Student: The target is the bacterial peptide methionine sulfoxide reductase MsrA: MIRHLLPLLFVSLAACAKPDTTESTNMETKAKTELATFGAGCFWCVEAVFEGLDGVHDVQSGYMGGEVKDPTYREICSGLTGHAEVIQIQFDPETVSYETLLDWLWRSHDPTTLNRQGADTGTQYRSAIFTHSDVQQKAAEASKIAAQPAFKDPIVTEITPASTFYPAEAYHQDYYKLNPNAPYCQVVIKPKLKKLELE

The starting antibody Fv is: VH: EVQLVESGGGLVQPGRSLRLSCTASGFTFSKSWMDWVRQAPGKGLEWVAEIGSKNAHYHTEYAESVKGRFTISRDDSKSIVYLQMNSLRTEDTALYYCTRLFGPETGPGIMGGFDVWGKGTTVTVSS VL: DIQMTQSPSSVSASVGDRVTITCRASQSINSELNWYQQKPGKAPKLLIYKASNLQSGVPSRFSGSGSGTDFTLTISSLQPEDFASYFCQQVSDSVITFGGGTKVEME

Modelled complex:
């Protein structure tokens, strides 16, 4: 379908059968990955949504936005650190745009509930976009405005420059993939993925 | 006023099962992480298992020595923590304490250690 | 697992002595280190949390210091009620571990 716009690629491939894998080719094709950082409730859920998307190379669960250094999961669960549970996404912007990731963000959580996501209550579960550039800041602000008509209540998502990313403990990484039968995965994550047509 | 009361200890044969209970009072149980710590006669403290608060989605962790044999659980409506102990071994003989990991802290987001302990319940695994 | 090495394993001391107990973690635990006192036949009692914070009701002669891997509990002037066993504990990892304990006993 979209790949059929790639007749150019076949023509380019035939014409460029000899493009050197020199510095310029490597810089143009390999140099660009970009980071996106989102909070949208429990990071187990958010990780499960994004880790299966084309163009996403890596998804790490962690903490951002508070002032407590090197927080533990136990500290985060108090709701008193100021950190959000976040995922940090490494993506290829030529395969998936930041704007497309934002569209998935709006589809995958309720951005209208201050310091809550469903039954998960606390500042650590807040809706947030942590931006890595002025370009991302502008895109996030525009996307929030464009997304508002899909929601009856105002979107309360925080949009702020990224701060220090603290990776969560290793047990939390790839949680859904490694623990598909855990009660939270069956009751909360799996139904969400099915609704989004990701499973 | 804050109390943890363990029960369910006793003498059992190796390979058998036992279930410990810990009844909590005087604090908001559903916000607290709860742990089991054991102490063999004349020995030091050994952490056994942990169960997270409601906000932690009741996340559980186990010491390697008990993983696969013990199950920690909780009932927030009754303020009770359980430790189901299966396939008991002589080295599981100990005084078992129930503990509270989290309590109110001054300052932003700082949690304390095990600030409340029960008196413990004795488990003896012997033929 | 993060191993906690506590030393000495025992110390003989007199009332009024300054007592120092050390605890070393096998990797950095930042300040996620607690100290407990246990008297014979009693449950452990939290003394210090987050390396240096004195728990409510604990006498000021107890203090804690350190960060990273090396931690110290100090009793500035030993009292008769301080003859007990002392344990460090890390809570930085998902698996919690205690030091082996230090018995402080009367000389």
């Amino acid at each position: 379908m979209i790949r059929h716009l790639l007749p150019l690629l076949f023509v380019s491939l035939a014409a460029c059968a000899k493009p050197d894998t020199t510095e310029s080719t490597n810089m143009e094709t390999k140099a660009k990955t970009e980071l996106a950082t989102f909070g949208a409730g429990c990071f187990w859920c958010v990780e499960a949504v994004f880790e299966g998307l084309d163009g996403v190379h890596d998804v790490q669960s962690g903490y951002m936005g508070g002032e407590v250094k090197d927080p533990t999961y136990r500290e985060i669960c108090s709701g008193l650190t100021g950190h959000a549970e976040v995922i940090q996404i490494q993506f290829d912007p030529e395969t998936v745009s930041y704007e497309t990731l934002l569209d998935w963000l709006w589809r995958s959580h309720d951005p209208t509930t201050l310091n809550r996501q469903g039954a998960d209550t606390g500042t650590q579960y807040r809706s947030a976009i942590f931006t890595h550039s002025d370009v991302q800041q502008k895109a996030a602000e525009a996307s929030k405005i464009a997304a508002q008509p899909a929601f009856k209540d105002p979107i309360v998502t925080e949009i702020t420059p990224a701060s220090t990313f603290y990776p969560a403990e290793a047990y939390h990484q790839d949680y859904y993939k490694l623990n598909p039968n855990a009660p939270y995965c069956q009751v909360v994550i799996k139904p969400k993925l099915k609704k989004l047509e990701l499973e | 006023e804050v109390q943890l009361v363990e029960s369910g200890g006793g003498l059992v044969q190796p390979g058998r099962s036992l279930r410990l209970s810990c009844t909590a009072s005087g604090f908001t149980f559903s916000k607290s992480w709860m742990d089991w710590v054991r102490q063999a006669p004349g020995k030091g403290l050994e952490w056994v298992a942990e169960i997270g608060s409601k906000n932690a989605h009741y996340h559980t962790e186990y010491a390697e020595s008990v993983k696969g044999r013990f199950t920690i659980s909780r009932d927030d409506s009754k303020s009770i923590v359980y430790l189901q102990m299966n396939s008991l071994r002589t080295e599981d003989t100990a005084l078992y304490y129930c503990t509270r990991l989290f309590g109110p802290e001054t300052g932003p987001g700082i949690m304390g250690g095990f600030d409340v302990w029960g008196k413990g319940t004795t488990v003896t695994v012997s033929s | 697992d993060i191993q906690m090495t506590q030393s000495p394993s025992s110390v003989s001391a007199s009332v009024g002595d300054r007592v120092t107990i050390t605890c070393r973690a096998s990797q950095s635990i930042n300040s996620e280190l607690n100290w407990y006192q246990q008297k014979p036949g009693k449950a452990p009692k939290l003394l210090i949390y987050k390396a240096s914070n004195l728990q409510s009701g604990v006498p000021s002669r107890f203090s804690g210091s350190g960060s990273g891997t090396d931690f110290t509990l100090t009793i500035s002037s030993l009292q008769p009620e301080d003859f007990a066993s002392y344990f460090c504990q890390q809570v930085s990892d998902s698996v919690i571990t205690f030091g082996g304990g230090t018995k402080v006993e009367m000389e």

All structures and binding changes here are computed, not measured.

With each chain numbered sequentially, what does heavy-chain p.His57Arg do in the first round?

Tutor: It is predicted to be very damaging. In CDR-H2, histidine nestles against target Cys42, Trp44, Asp120, Tyr125 and Tyr184 and hydrogen-bonds to Asp120. The variant cannot be placed reliably, so a poor fit of the longer arginine is only an inference.

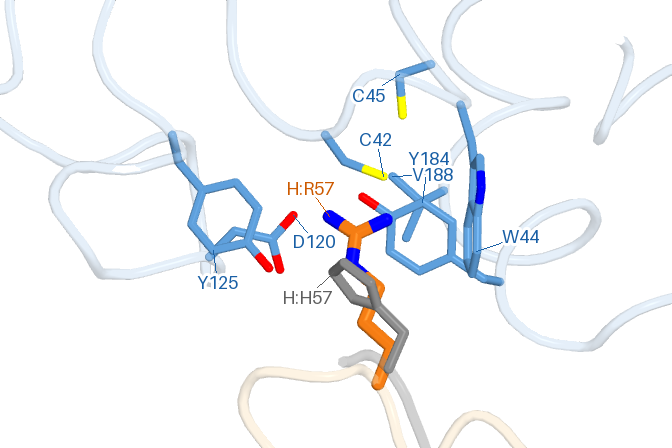
Heavy-chain p.His57Arg is overlaid on the parent pose near target Trp44 and Asp120, with the old side chain gray, the new orange and target residues blue. Only one of the repeated predictions is pictured each time, with dashes for its possible hydrogen bonds; a bond that most other predictions lack is treated as absent in the text.

Student: What about heavy-chain p.Asn55Arg, in the same loop?

Tutor: Predicted binding is greatly reduced. Asparagine hydrogen-bonds to the backbone of target Thr121, while its own backbone bonds to target Tyr125. Arginine may be too long for this arrangement, though its position is uncertain.

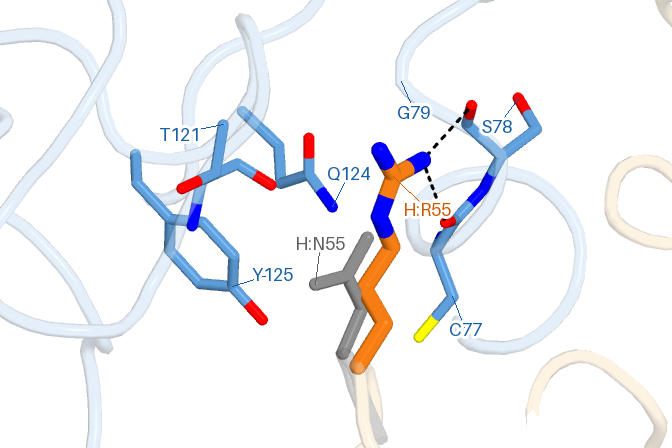
Heavy-chain p.Asn55Arg appears with target Cys77, Thr121 and Tyr125.

Student: And heavy-chain p.Ala56Val, between those two?

Tutor: Predicted affinity is much lower. Alanine rests against target Tyr73 and Cys77. No dependable structure emerges with valine, whose branched side chain perhaps needs more room than is available.

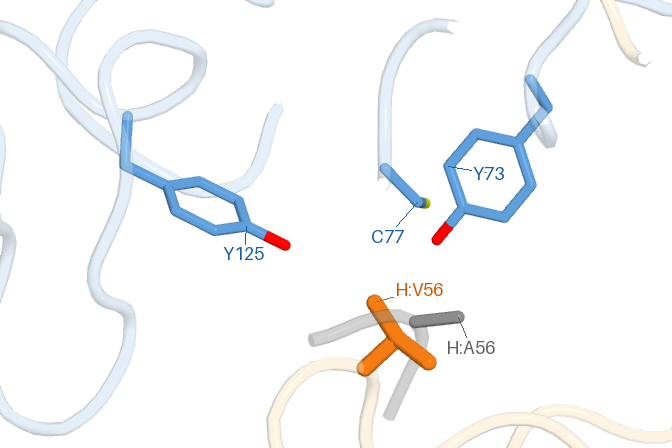
Heavy-chain p.Ala56Val is overlaid on the parent pose beside target Tyr73, Cys77 and Tyr125.

Student: How does heavy-chain p.Gly103Tyr fare in CDR-H3?

Tutor: It is predicted to be advantageous and joins the parent sequence. Neither residue touches the target consistently in this comparison, although light-chain Ser94 gains contact with target Tyr171. Direct contacts do not explain the gain; replacing a flexible glycine might steady the loop.

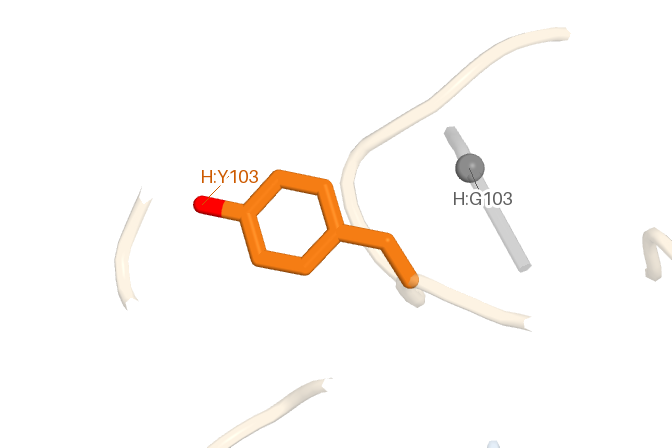
Heavy-chain p.Gly103Tyr is shown with no target residue near enough to draw.

Student: What happens with light-chain p.Ile96Tyr, in CDR-L3?

Tutor: The variant is predicted to bind far more weakly. Tyrosine keeps isoleucine's contact with target Arg74 and adds a hydrogen bond to it. However, the light-chain Val91 backbone loses its bond to that arginine, and light-chain Ser94 leaves target Tyr171. The larger ring may be displacing its neighbours.

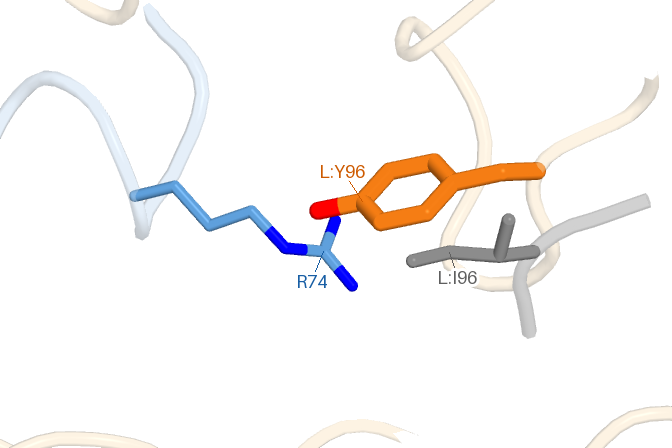
Light-chain p.Ile96Tyr is drawn beside target Arg74.

Student: What if heavy-chain p.Trp33Leu and p.Leu101Asp come together?

Tutor: The pair is predicted to be severely damaging. In the parent, Trp33 of CDR-H1 covers target Tyr73, Arg74 and Cys77, and Leu101 of CDR-H3 also touches that arginine. Losing nonpolar surface plausibly hurts, but the variant has no trustworthy placement, and neither replacement can be blamed individually.

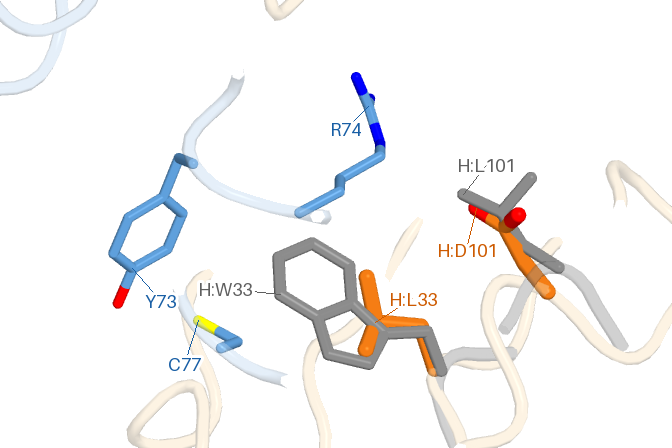
Heavy-chain p.Trp33Leu and p.Leu101Asp are overlaid on the parent pose with target Tyr73, Arg74 and Cys77.

Student: How about light-chain p.Glu32Lys, in CDR-L1?

Tutor: Predicted affinity is much higher, and the parent sequence takes the lysine. Glutamate sits near the like-charged target Glu75. Lysine forms a salt bridge there instead, keeps the contact with target Thr72 and hydrogen-bonds to the backbone of target Asp70. Turning repulsion into attraction probably outweighs the losses elsewhere, including light-chain Lys50's bridge to the same target glutamate.

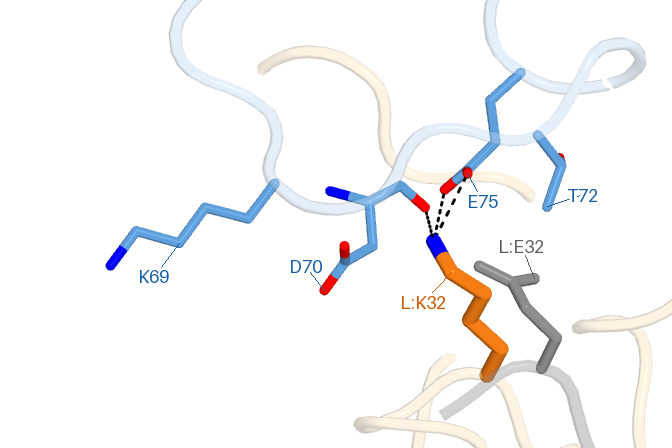
Light-chain p.Glu32Lys appears with target Asp70, Thr72 and Glu75.

Student: What does heavy-chain p.Met111Leu do?

Tutor: Predicted binding is essentially unchanged, and the parent sequence keeps methionine. Both side chains reach from CDR-H3 to target Arg74 and Glu75, suggesting that either hydrophobic residue serves. Heavy-chain Tyr103 gains contact with that arginine without evident benefit.

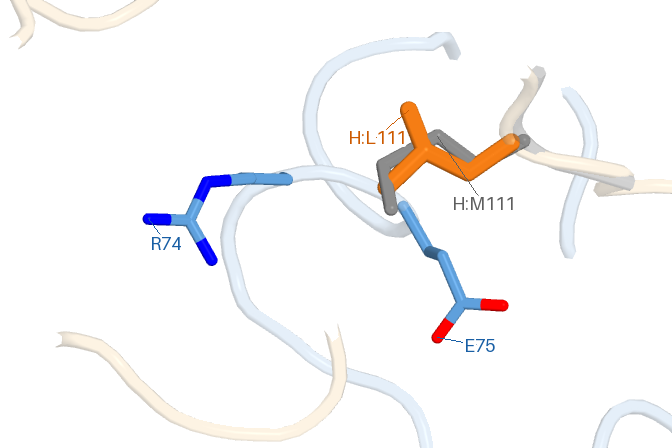
Heavy-chain p.Met111Leu is shown against target Arg74 and Glu75.

Student: And light-chain p.Ser92Phe, in CDR-L3?

Tutor: It is predicted to be tolerated, without a gain, and is not kept. Like serine, phenylalanine only grazes target Thr72. Elsewhere CDR-H3 gains some packing, while heavy-chain Gly109 loses a backbone hydrogen bond to target Leu80.

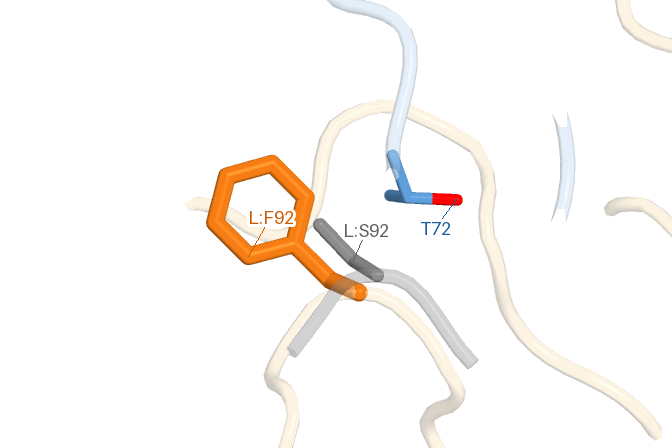
Light-chain p.Ser92Phe is drawn near target Thr72.

Student: What about light-chain p.Ser92Tyr?

Tutor: Predicted affinity is about the same, so serine stays. Tyrosine also just brushes target Thr72, suggesting that an aromatic ring finds little to lie against here.

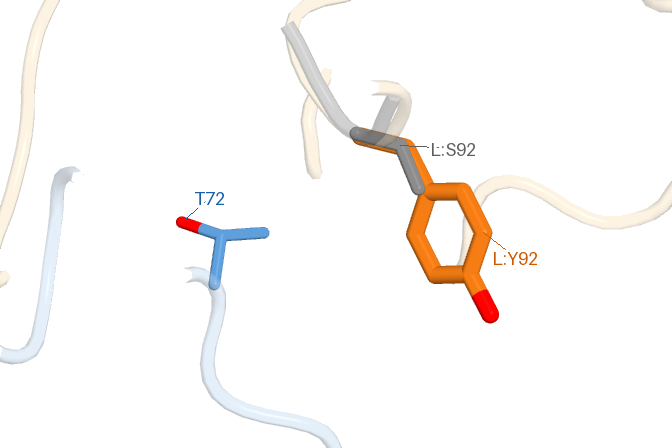
Light-chain p.Ser92Tyr appears alongside target Thr72.

Student: How does the round combining heavy-chain p.His57Met and p.His59Val go?

Tutor: Predicted binding is reduced. Methionine keeps histidine's packing partners but lacks the hydrogen bond to target Asp120. Valine, also in CDR-H2, retains target Tyr73 and Tyr171 and adds Trp44. The missing bond is a plausible cause, but the two replacements cannot be separated.

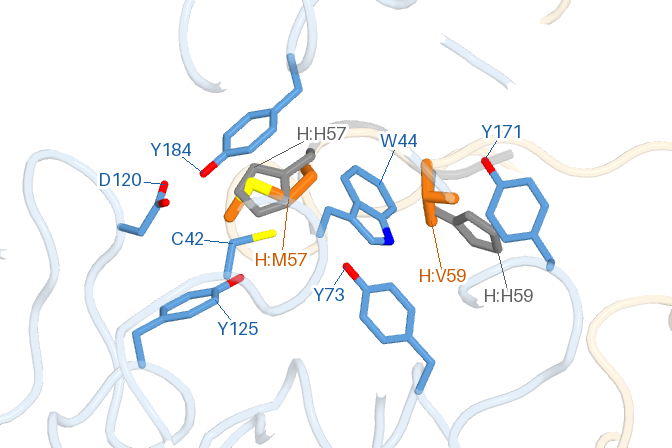
Heavy-chain p.His57Met and p.His59Val are shown with target Trp44, Tyr73, Asp120 and Tyr171.

Student: And heavy-chain p.His57Pro with light-chain p.Ser92Gly?

Tutor: This pair is predicted to bind more weakly. Proline touches only target Trp44 and Tyr184, giving up Cys42, Asp120 and Tyr125. Glycine, like serine, hardly meets target Thr72. The lost contacts point toward proline, though glycine could contribute.

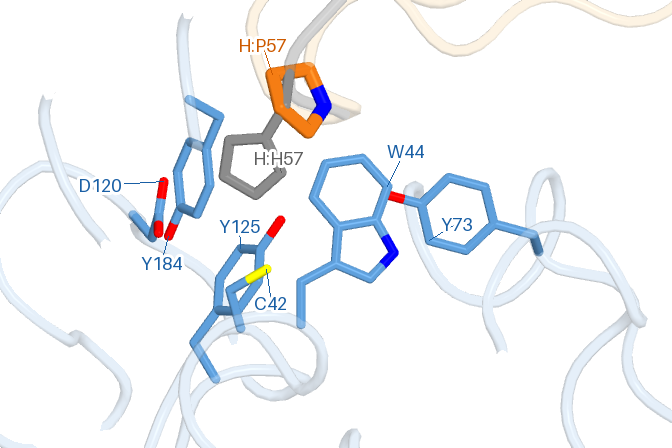
Heavy-chain p.His57Pro is drawn among target Trp44, Asp120 and Tyr184.

Student: What does heavy-chain p.His57Lys do alone?

Tutor: Predicted affinity is lower. Lysine still touches target Cys42, Trp44 and Tyr184, and forms a salt bridge with Asp120 and a hydrogen bond to Tyr125. It no longer packs against those last two, so histidine's ring shape may matter more than added charge.

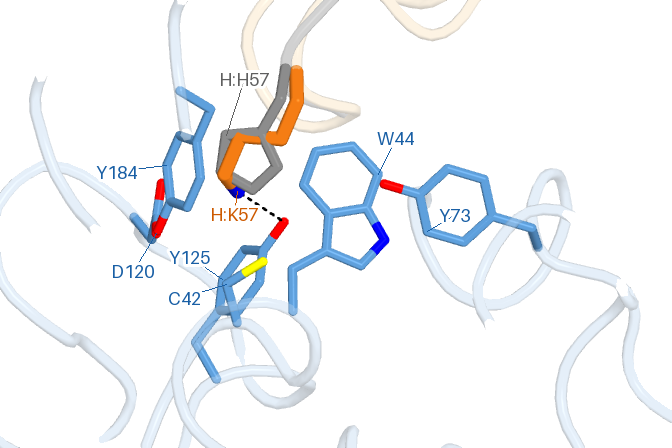
Heavy-chain p.His57Lys appears with target Trp44, Asp120 and Tyr125.

Student: And heavy-chain p.Ala56Lys?

Tutor: That is predicted to be highly damaging. Lysine keeps target Cys77 but loses both the packing and the backbone hydrogen bond with target Tyr73. Heavy-chain Asn55 also loses its bond to target Thr121, and heavy-chain His57 its packing with target Cys42 and Asp120. As with valine, extra bulk probably unseats the loop.

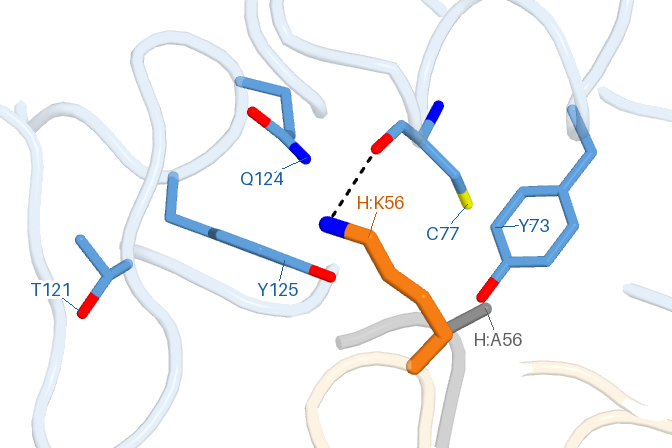
Heavy-chain p.Ala56Lys is shown near target Tyr73, Cys77 and Thr121.

Student: What comes of light-chain p.Ser92Arg together with p.Ser94Pro?

Tutor: Predicted binding is improved, and both enter the parent sequence. Where serine skims target Thr72, arginine reaches target Asp70 for a salt bridge. Proline preserves the backbone hydrogen bond to target Arg74, adds contact with target Glu169 and may stiffen CDR-L3. Either replacement, or both, could supply the gain.

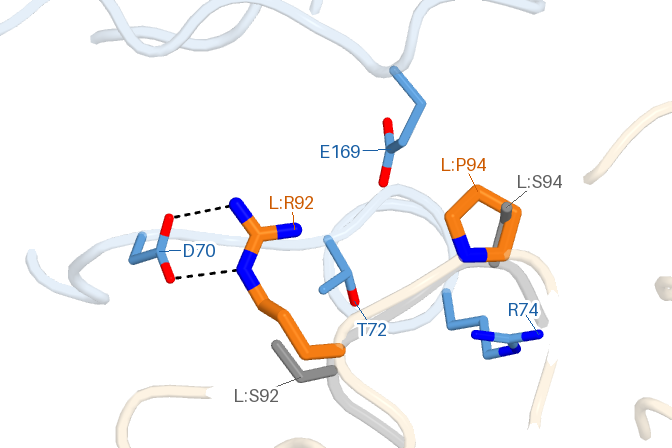
Light-chain p.Ser92Arg and p.Ser94Pro appear with target Asp70, Thr72, Arg74 and Glu169.

Student: From there, what does light-chain p.Pro94Tyr do?

Tutor: It is predicted to be damaging, so proline stays. Tyrosine has the same backbone bond to target Arg74 and the same contact with target Glu169, leaving the difference unexplained by contacts. Proline's restraint on the backbone may matter.

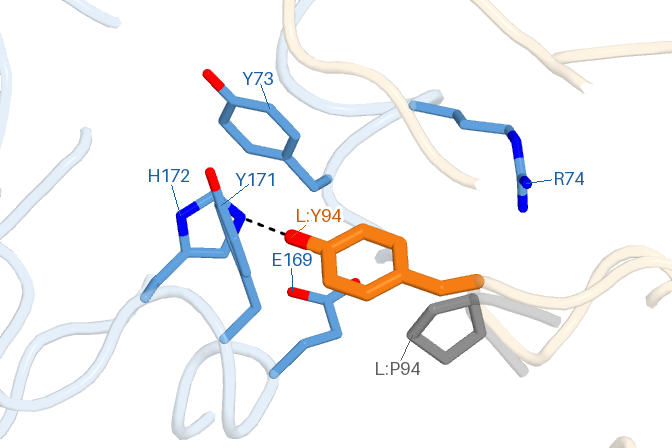
Light-chain p.Pro94Tyr is drawn with target Arg74, Glu169 and Tyr171.

Student: Which design ranks best overall?

Tutor: The one carrying heavy-chain p.Gly103Tyr and light-chain p.Glu32Lys, p.Ser92Arg and p.Ser94Pro. It is predicted to bind much more tightly than the start, with a confidently modelled interface. Its sequence is: VH: EVQLVESGGGLVQPGRSLRLSCTASGFTFSKSWMDWVRQAPGKGLEWVAEIGSKNAHYHTEYAESVKGRFTISRDDSKSIVYLQMNSLRTEDTALYYCTRLFYPETGPGIMGGFDVWGKGTTVTVSS VL: DIQMTQSPSSVSASVGDRVTITCRASQSINSKLNWYQQKPGKAPKLLIYKASNLQSGVPSRFSGSGSGTDFTLTISSLQPEDFASYFCQQVRDPVITFGGGTKVEME

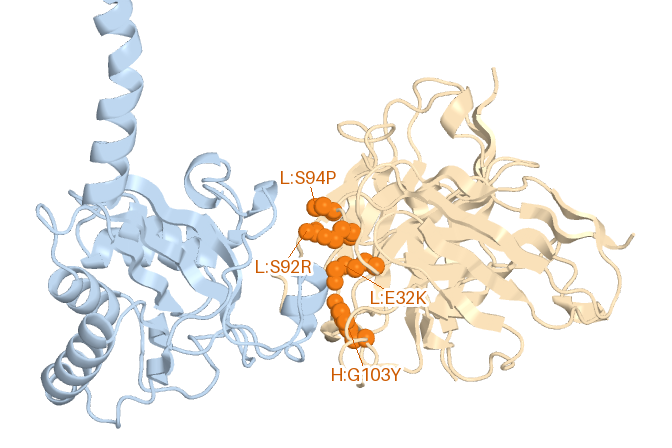
The whole complex shows the target in pale blue and the binder in pale orange, with side chains that differ from the start as orange spheres.

Student: So what does this target want from a binder?

Tutor: The predictions favor a closely fitted CDR-H2: heavy-chain Asn55 for compact hydrogen bonding, a small Ala56 against target Tyr73 and Cys77, and heavy-chain His57 for ring packing plus a bond to target Asp120.

They also favor enclosing target Arg74. Heavy-chain Glu50 supplies the opposite charge, the CDR-L3 backbone supplies hydrogen bonds, and heavy-chain Trp33, Leu101 and Met111 join light-chain Ile96 in providing nonpolar surface. In the best design's model, heavy-chain Tyr103 also bonds to that arginine's backbone and touches target Ser78.

Near target Asp70 and Glu75, positive charge is favored, most clearly light-chain Lys32, and also light-chain Arg92 when paired with Pro94. Leucine at heavy-chain 111 and aromatic rings in place of serine at light-chain 92 look neutral. The predictions argue against an acid at light-chain 32, tyrosine at light-chain 94 or 96, extra bulk at heavy-chain 55 or 56, and giving up heavy-chain His57, even for a new salt bridge.